Researcher: This site poses a chemical problem: how to cover nonpolar side chains on exposed helices while accommodating the charges among them. The target is prefoldin subunit beta from Nanoarchaeota.

Target sequence: MDEEIINKKLEEFEVLRQTYLAALYQKQRLEEELLEVENAIKELEGLTGEEKVFVMIGNVMIRKDKNNVLEELKEKRDVLNIRIKSIDKQESQLRERLTNLQNEIEKLIGTSKKDIK

Starting minibinder: APFRFTEEDLKLIRIAFRYFRRFLRSLQNDRLLGHPDHPGYPGDPGSDTDYSMSEAANAAALFQAAFRVLIRRRRRARA

Predicted structure:
């Protein structure tokens, strides 16, 4: 079997694996942010009679209109959901490509044998 | 004389791929059991292994370390 082909496939596998790991970390970060946004929306929707709320920006509390903050949070939620769906698709595609490449390499080098034929 | 894989090289490749399969299995269990997008419980209630992204990341780190050794060995053999 051509060792140059196997070597190139091994290098491609490592690059794809690192790309896959990066996608997993990014997805986790986005999911954590989405949870925070959804909790904030839930709390604001539970407030009655409040026209203004305080928003923490860095170490500063800023007074803002509740309905404007709620609208901004819902827009952020929608963007996060779209981004998570996109990275979910990327993750699935990378996993499939990595699995296929692994099978190709294993076929080229032969699998480990327990029995002598 | 072109480069050839030794039996030790082939063993290292197979070991690295075993780590990768373990990594994928560990990650899939975490996604099925604790991921927000998969409510419900397919029948693995709180196993004490392979639940977290940190466990999956540890398996990936072990694979990466083994694989880098293999790549360095092949580059020296080609020189």
């Amino acid at each position: 079997m051509d060792e140059e082909i196997i070597n190139k496939k091994l290098e491609e596998f490592e690059v794809l694996r690192q790309t896959y790991l990066a996608a997993l970390y990014q997805k986790q970060r986005l999911e954590e942010e989405l949870l925070e946004v959804e909790n904030a929306i839930k709390e604001l929707e539970g407030l009655t009679g409040e026209e203004k709320v305080f928003v923490m920006i860095g170490n500063v509390m800023i007074r803002k209109d509740k309905n404007n903050v709620l609208e901004e949070l819902k827009e952020k939620r929608d963007v996060l959901n779209i981004r998570i769906k996109s990275i979910d698709k990327q993750e699935s595609q990378l996993r499939e490509r990595l699995t296929n490449l692994q099978n190709e390499i294993e076929k080229l080098i032969g699998t480990s044998k327990k029995d002598i034929k | 004389a072109p480069f050839r894989f030794t039996e030790e090289d082939l063993k290292l490749i197979r070991i690295a791929f075993r780590y990768f399969r373990r990594f994928l299995r560990s990650l899939q269990n975490d996604r099925l059991l604790g991921h927000p997008d998969h409510p419900g419980y397919p029948g693995d209630p709180g196993s004490d292994t392979d639940y977290s992204m940190s466990e999956a990341a540890n398996a990936a780190a072990l694979f990466q370390a083994a694989f880098r050794v293999l790549i360095r060995r092949r580059r020296r053999a080609r020189a």

Modeller: All structures and outcomes here are computed, with binding judged from modelled complexes and no measurement. The binder meets the target through two helices and an N-terminal loop. Each variant is compared with the incumbent, the best design so far.

Researcher: Take p.Arg4Pro, p.Phe5Lys, p.Arg74Gln and p.Arg78Ala. In the loop, Arg4 meets target Glu3, and Phe5 covers target Glu3, Ile6 and Leu10. On helix 2, Arg74 hydrogen-bonds to target Asn7, while Arg78 has no steady partner.

Modeller: Predicted binding is much weaker, with no reliable placement of the binder. Putting a charge where a ring covers nonpolar side chains is a plausible cause, though it is not isolated.

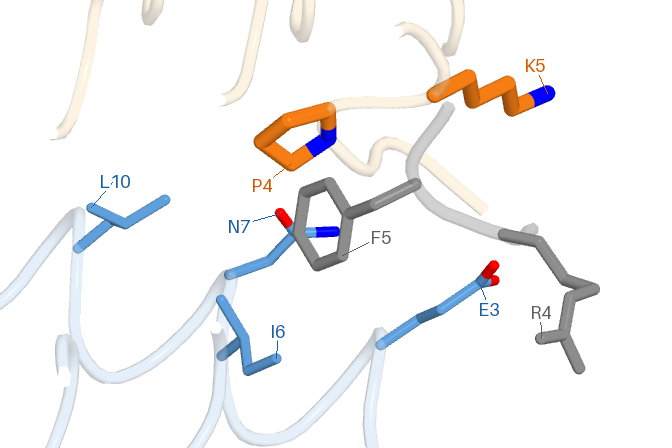
The p.Phe5Lys and p.Arg4Pro sites near target Glu3, Ile6 and Leu10, with old side chains gray, new ones orange and target residues blue. Only one of the repeated predictions is pictured each time, with dashes for its possible hydrogen bonds; the text counts only contacts that most of the models share.

Researcher: What about p.Phe17Val with p.Phe67Leu? Phe17, on helix 1, lies against target Phe13, Gln102, Ile105 and Glu106, with a backbone hydrogen bond to that glutamine. Phe67, on helix 2, covers target Leu10 and Glu14.

Modeller: This scores far below the incumbent, and its position is uncertain. Both replacements stay hydrophobic, so the rings' size and shape probably matter.

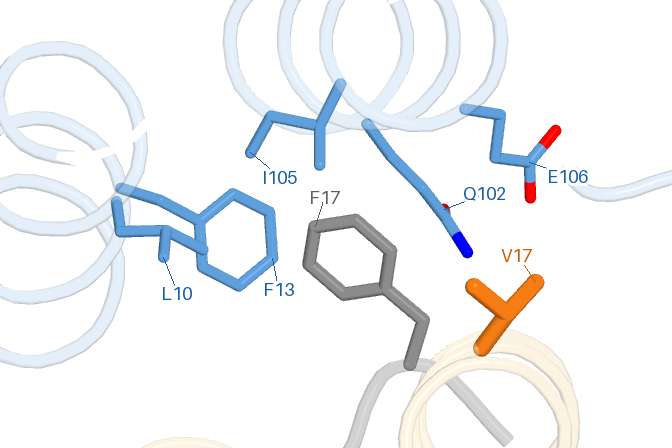
The p.Phe17Val site with target Phe13, Gln102, Ile105 and Glu106.

Researcher: Consider p.Phe17Ala, p.Leu24Phe, p.Leu27Arg and p.Arg78Ala. Besides the Phe17 contacts, Leu24 touches target Tyr20 and Arg95, and Leu27 touches target Tyr20 and Leu24. Arg78 is free.

Modeller: The predicted effect is strongly negative, leaving no trustworthy complex. Alanine may leave a gap where the ring sat, and the added bulk and charge further along could contribute.

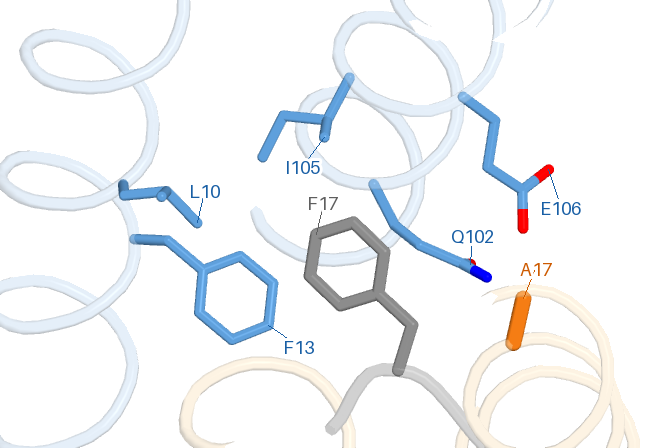
The p.Phe17Ala site beside target Phe13, Gln102 and Ile105.

Researcher: And p.Ala1Ser with p.Arg4Pro? Ala1 has no lasting contact, and Arg4 rests against target Glu3.

Modeller: Predicted binding is stronger, and this becomes the incumbent. Ser1 hydrogen-bonds to target Glu3, which Pro4 only grazes. The hydroxyl may help, or proline may stiffen the loop. Evidently that proline alone need not explain the first variant's loss.

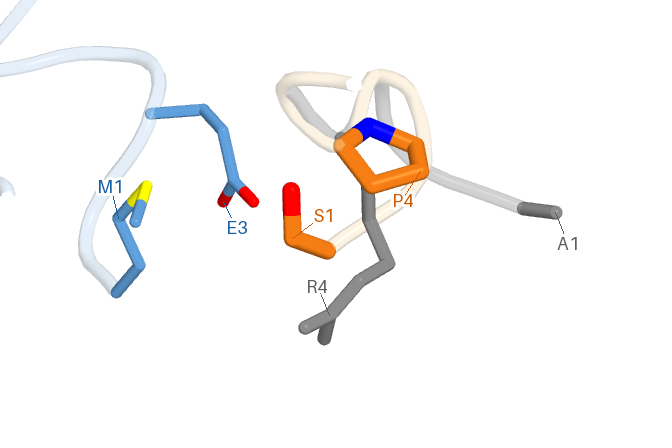
The p.Arg4Pro and p.Ala1Ser sites near target Met1 and Glu3.

Researcher: Now p.Arg14Ser, p.Arg21Gln, p.Phe23Trp and p.Gln64Trp. On helix 1, Arg14 brushes target Ile109 and Thr111, Arg21 forms a salt bridge with target Glu106, and Phe23 meets target Tyr20 and Leu21. On helix 2, Gln64 grazes target Arg17.

Modeller: The modelled interaction gets much weaker, and the binder has no dependable position. Glutamine cannot keep the salt bridge, and the tryptophans may crowd the interface.

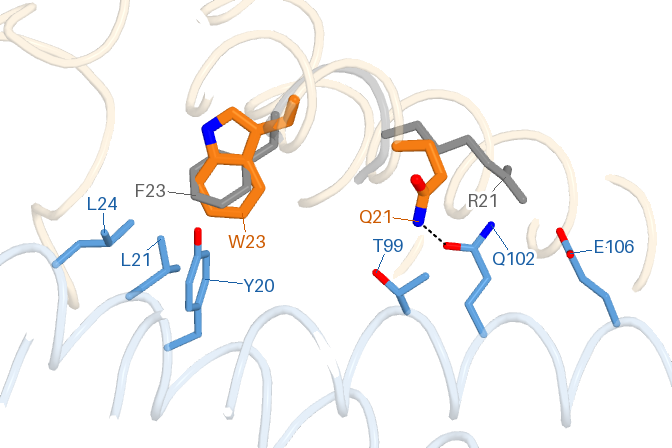
The p.Phe23Trp and p.Arg21Gln sites with target Tyr20, Leu21 and Glu106.

Researcher: How do p.Leu10Met and p.Phe23Ile fare? Binder Leu10, on helix 1, touches target Met1 and Ile109, and Phe23 touches target Tyr20 and Leu21.

Modeller: The variant is a far poorer predicted binder, with no convincing arrangement. Both changes preserve nonpolar character, so shape may be responsible, but no contacts are available to confirm it.

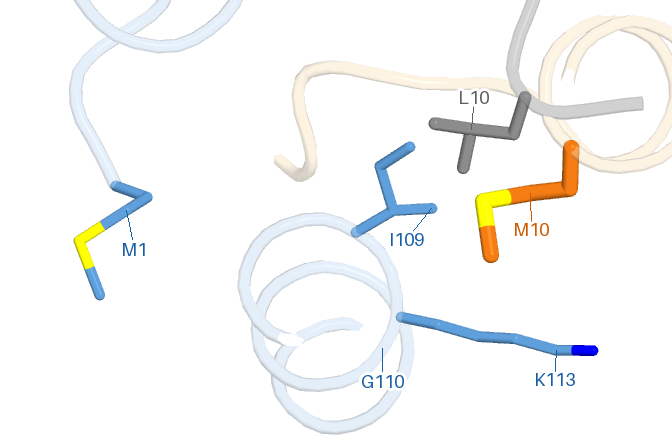
The p.Leu10Met site near target Met1 and Ile109.

Researcher: Next come p.Phe20Trp and p.Ile71Met. Phe20, on helix 1, sits against target Phe13, Arg17 and Leu98. Ile71, on helix 2, makes no steady contact.

Modeller: This scores above the incumbent, and both replacements carry forward. Trp20 keeps those neighbours and adds target Tyr20, while Met71 lightly touches target Leu10 and Glu11. The broader indole probably covers the patch more fully, although methionine may share the credit.

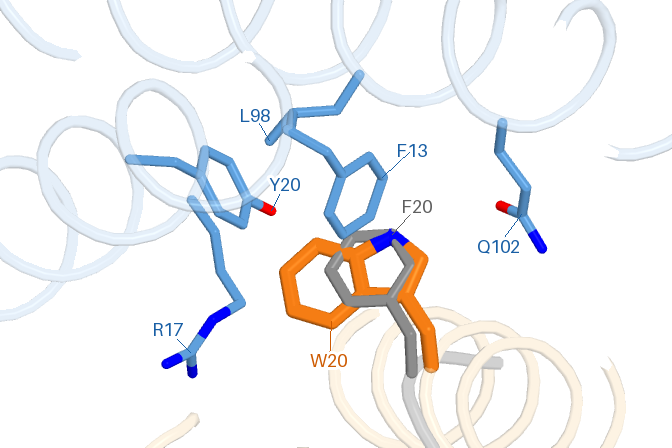
The p.Phe20Trp site among target Phe13, Arg17, Tyr20 and Leu98.

Researcher: Take p.Pro4Ile, p.Arg21Tyr, p.Gln64Asn and p.Phe67Leu. Pro4 and Gln64 graze target Glu3 and Arg17 respectively. Arg21 meets target Gln102 and pairs with target Glu106, and Phe67 covers target Leu10 and Glu14.

Modeller: Predicted binding is far weaker, and the docking is unreliable. Losing the charge pair and the ring together could account for it.

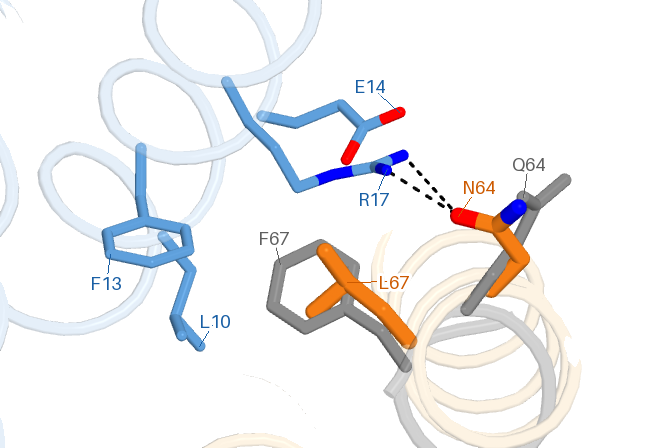
The p.Phe67Leu and p.Gln64Asn sites facing target Leu10, Glu14 and Arg17.

Researcher: What of p.Ser1Ala, p.Leu27Glu, p.Phe67Tyr and p.Arg74Tyr? Ser1 and Arg74 hydrogen-bond to target Glu3 and Asn7 respectively. Leu27 touches target Tyr20, and Phe67 touches target Leu10 and Glu14.

Modeller: It scores far below the incumbent, without a credible bound position. Keeping a ring at binder position 67 does not rescue the combination, perhaps because hydrogen bonds are disturbed and a nonpolar contact becomes charged.

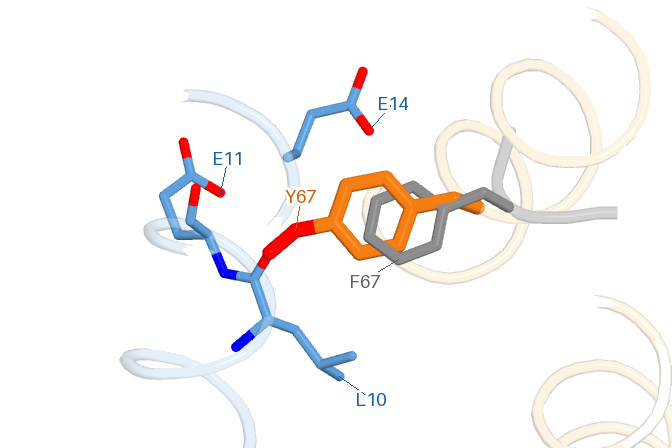
The p.Phe67Tyr site with target Leu10, Glu11 and Glu14.

Researcher: And p.Leu27Ile with p.Arg31Glu? Leu27 contacts target Tyr20, while Arg31, in a loop, has no regular partner.

Modeller: The predicted effect is about neutral, so the incumbent stays. Ile27 skims target Tyr20, Leu24 and Arg95, and Glu31 remains unengaged. Binder Phe67 gains target Phe13, and binder Arg75 pairs with target Glu11, yet added contacts bring no net gain.

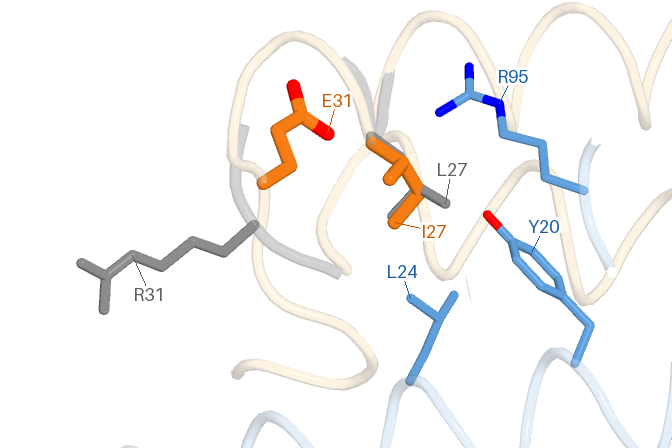
The p.Leu27Ile and p.Arg31Glu sites, with target Tyr20, Leu24 and Arg95.

Researcher: Consider p.Pro2Ala, p.Phe3Ala, p.Ala16Met and p.Leu27Ile. Pro2 and helix 1's Ala16 lack steady contacts, Phe3 brushes target Glu3, and Leu27 meets target Tyr20.

Modeller: This is a better predicted binder and becomes the incumbent. Ala2 settles against target Glu3 and Glu4, Ala3 still brushes that Glu3, Met16 grazes target Leu10, and Ile27 retains target Tyr20. Binder Ala60 gains a backbone hydrogen bond to target Arg17. Meanwhile Ser1 loses its packing against target Glu3, and Phe17's hydrogen bond and Arg21's contact with target Gln102 disappear. Since the isoleucine brought no gain in its earlier pairing, the loop changes or methionine seem likelier contributors.

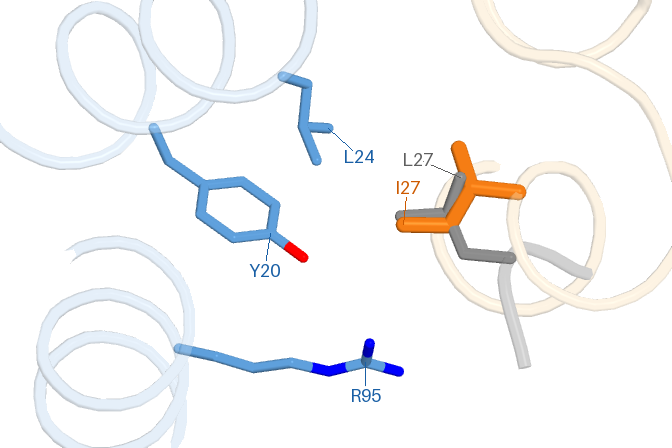
The p.Leu27Ile site beside target Tyr20, Leu24 and Arg95.

Researcher: What happens with p.Arg14Asp and p.Leu70Ser? Arg14 just reaches target Thr111, and Leu70, on helix 2, lies against target Leu10.

Modeller: The modelled interaction gets much weaker. Neither new residue holds a contact, and the binder shifts. Its Gln28 reaches target Arg95, but Phe5 loses target Leu10 and Ala60 loses its hydrogen bond. Uncovering that leucine may be costly, as may the charge reversal.

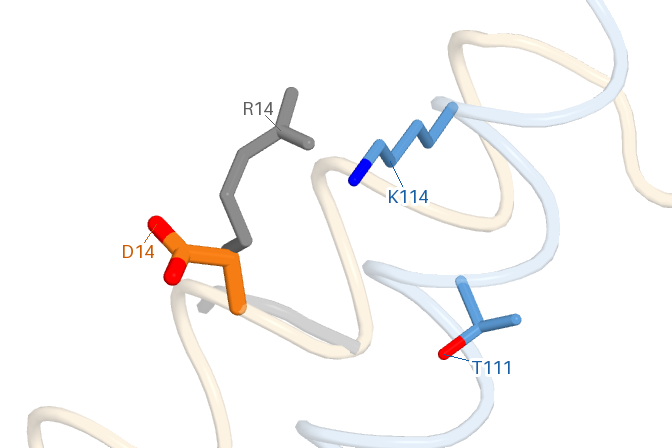
The p.Arg14Asp site near target Thr111 and Lys114.

Researcher: Now p.Ile13Glu and p.Gln64Ile. Ile13, on helix 1, spans target Leu10 and Ile109. Gln64 lightly touches target Glu14, Arg17 and Gln18.

Modeller: The predicted effect is strongly negative, and no placement is dependable. The swaps put a charge among hydrocarbons and a hydrocarbon among polar groups, and either mismatch could hurt.

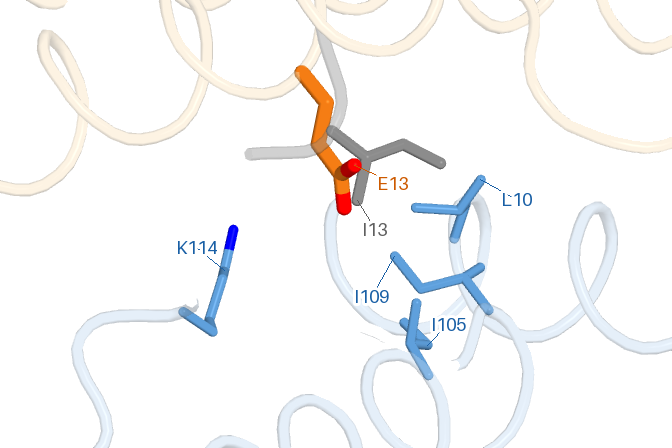
The p.Ile13Glu site, overlaid on the incumbent's pose, with target Leu10, Ile105 and Ile109.

Researcher: Take p.Ala3Val, p.Phe17Tyr, p.Leu24Gln and p.Ile27Ala. Ala3 grazes target Glu3, and Phe17 contacts target Phe13, Gln102, Ile105 and Glu106. Binder Leu24 brushes target Tyr20 and Arg95, and Ile27 rests on that tyrosine.

Modeller: Predicted binding is much weaker. Val3 still grazes its partner, but Tyr17 loses target Phe13, and Gln24 and Ala27 disengage. Binder Phe5 also loses target Met1, and the Arg21 salt bridge breaks. Thinner cover over the target's aromatic rings is a likely cause.

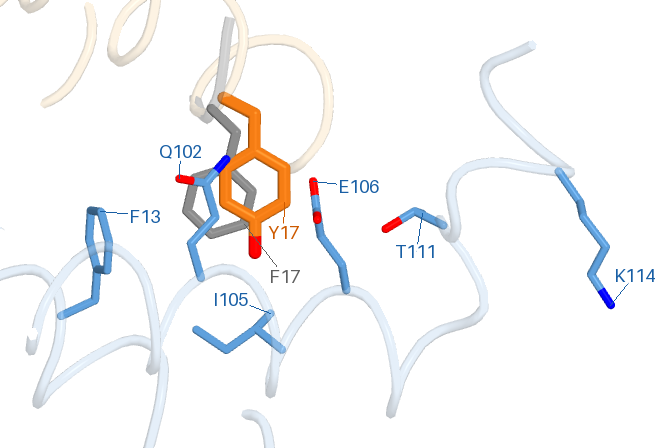
The p.Phe17Tyr site with target Phe13, Gln102, Ile105 and Glu106.

Researcher: And p.Arg21Met with p.Phe67Val? Arg21 pairs with target Glu106 and hydrogen-bonds to the backbone of target Asp115. Phe67 covers target Leu10, Glu11 and Glu14.

Modeller: The pair scores far below the incumbent, with the binding geometry unresolved. Methionine has length but neither charge nor side-chain hydrogen-bond donors, and valine probably cannot span the ring's patch.

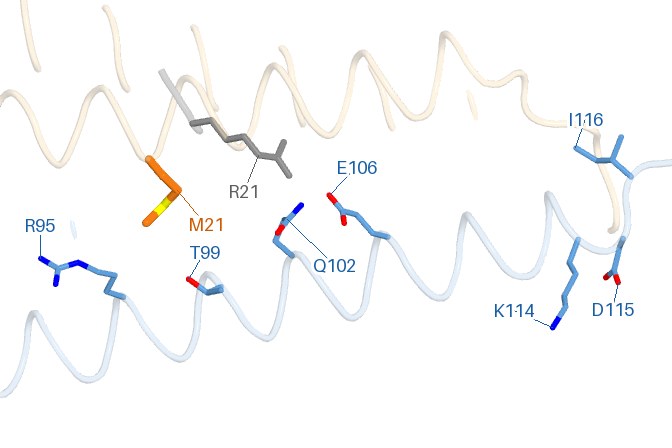
The p.Arg21Met site near target Glu106 and Asp115.

Researcher: Consider p.Ala2Ser, p.Phe5Gly, p.Trp20Asp and p.Met71Ile. Ala2 meets target Glu3 and Glu4, and Phe5 covers target Met1, Glu3, Ile6 and Leu10. Trp20 lies among target Phe13, Arg17, Tyr20 and Leu98 and hydrogen-bonds to target Gln102. Met71 touches target Leu10.

Modeller: It is a far poorer predicted binder. The pose moves, Ser2 and Gly5 detach, and Ile71 only skims target Leu10 and Glu11. Asp20 keeps target Phe13 and forms salt bridges with target Arg17 and Arg95. Binder Arg74 and Arg75 pair with target Glu3 and Glu11, while the Arg21 bridge and Ala60 bond vanish. New charge pairs apparently cannot repay the lost aromatic packing.

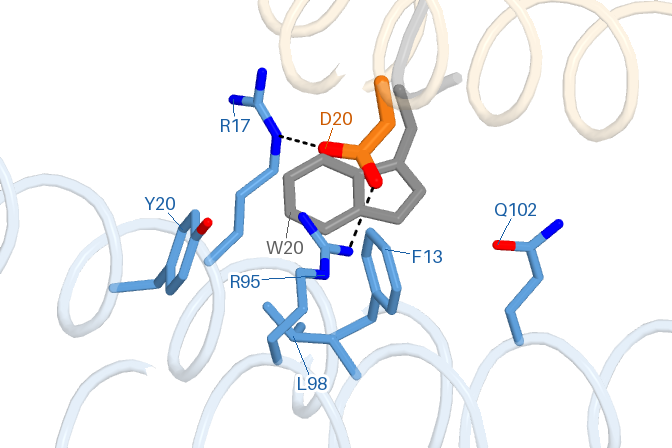
The p.Trp20Asp site among target Phe13, Arg17, Tyr20 and Arg95.

Researcher: What about p.Met71Ala and p.Arg74Phe? Met71 rests on target Leu10, and Arg74 hydrogen-bonds to target Asn7.

Modeller: The modelled interaction gets weaker. Phe74 lies against target Asn7 and Leu10, but Ala71 makes no steady contact, and binder Phe5 loses that leucine. The new ring seems insufficient compensation for the lost packing and hydrogen bond.

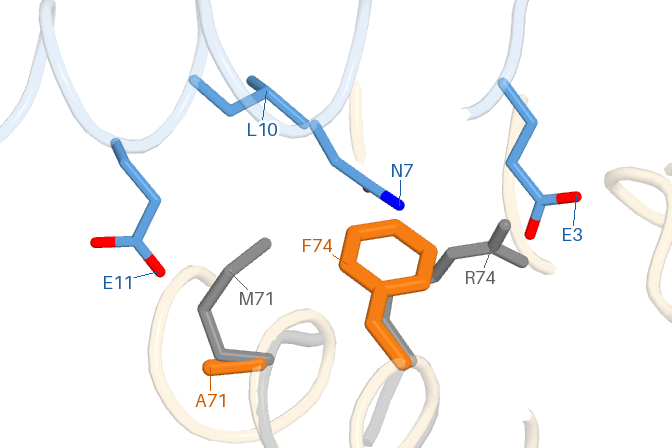
The p.Arg74Phe and p.Met71Ala sites facing target Asn7, Leu10 and Glu11.

Researcher: And p.Phe67Arg with p.Arg74His? Phe67 covers target Leu10, Glu11 and Glu14, and Arg74 bonds to target Asn7.

Modeller: The predicted effect is negative. Arg67 forms a salt bridge with target Glu14 but leaves target Leu10, as does Met71. His74 only grazes target Asn7, and Ala60 loses its bond. Binder Phe5 gains that asparagine, and Arg14 bonds to the backbone of target Ile109 and Gly110. These gains may soften the loss of nonpolar cover.

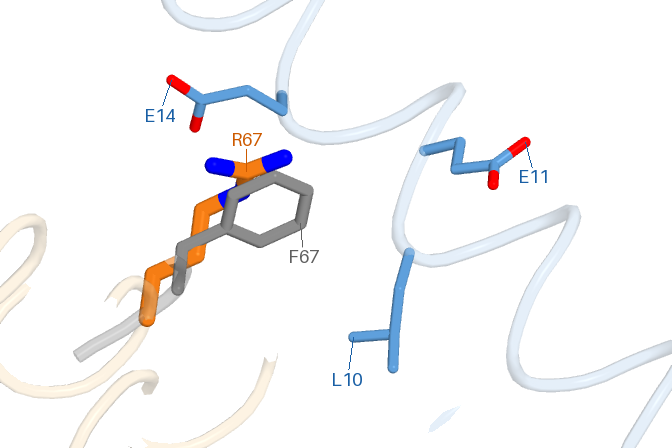
The p.Phe67Arg site beside target Leu10, Glu11 and Glu14.

Researcher: Which design is best overall?

Modeller: The one carrying p.Ala1Ser, p.Pro2Ala, p.Phe3Ala, p.Arg4Pro, p.Ala16Met, p.Phe20Trp, p.Leu27Ile and p.Ile71Met. Its predicted binding is far stronger than the starting design's, and its interface is modelled with confidence.

Final sequence: SAAPFTEEDLKLIRIMFRYWRRFLRSIQNDRLLGHPDHPGYPGDPGSDTDYSMSEAANAAALFQAAFRVLMRRRRRARA

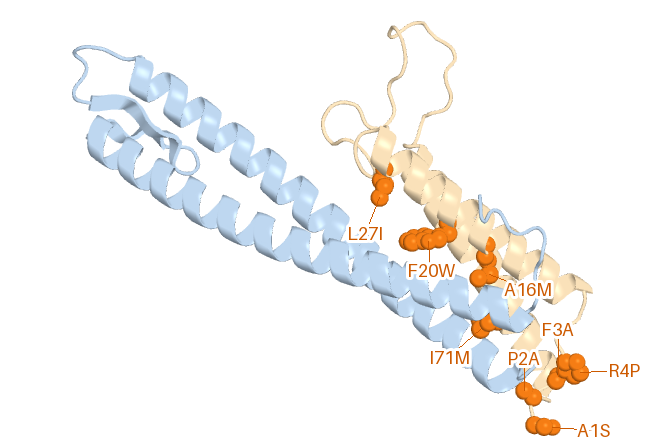
The whole final complex, with the target pale blue, the binder pale orange and side chains that differ from the start as orange spheres.

Researcher: So what does this target want from a binder?

Modeller: The predictions favor broad nonpolar cover, though grouped replacements make each position's role an inference. Binder Phe17, Trp20 and Phe63 gather around target Phe13, with the tryptophan also donating a hydrogen bond to target Gln102. Binder Phe5, Ile13, Phe67, Leu70 and Met71 surround target Leu10. Binder Leu10 and Ile13 cover target Ile109, while Phe23 and Ile27 cover target Tyr20.

For polar contacts, they favor binder Arg21 against target Glu106, Arg74 against target Asn7, and the Ala60 backbone against target Arg17. The N-terminal loop accepts small residues and a proline ahead of Phe5. The predictions argue against shrinking the interface rings, putting charges into nonpolar patches, or giving up aromatic packing to gain a salt bridge.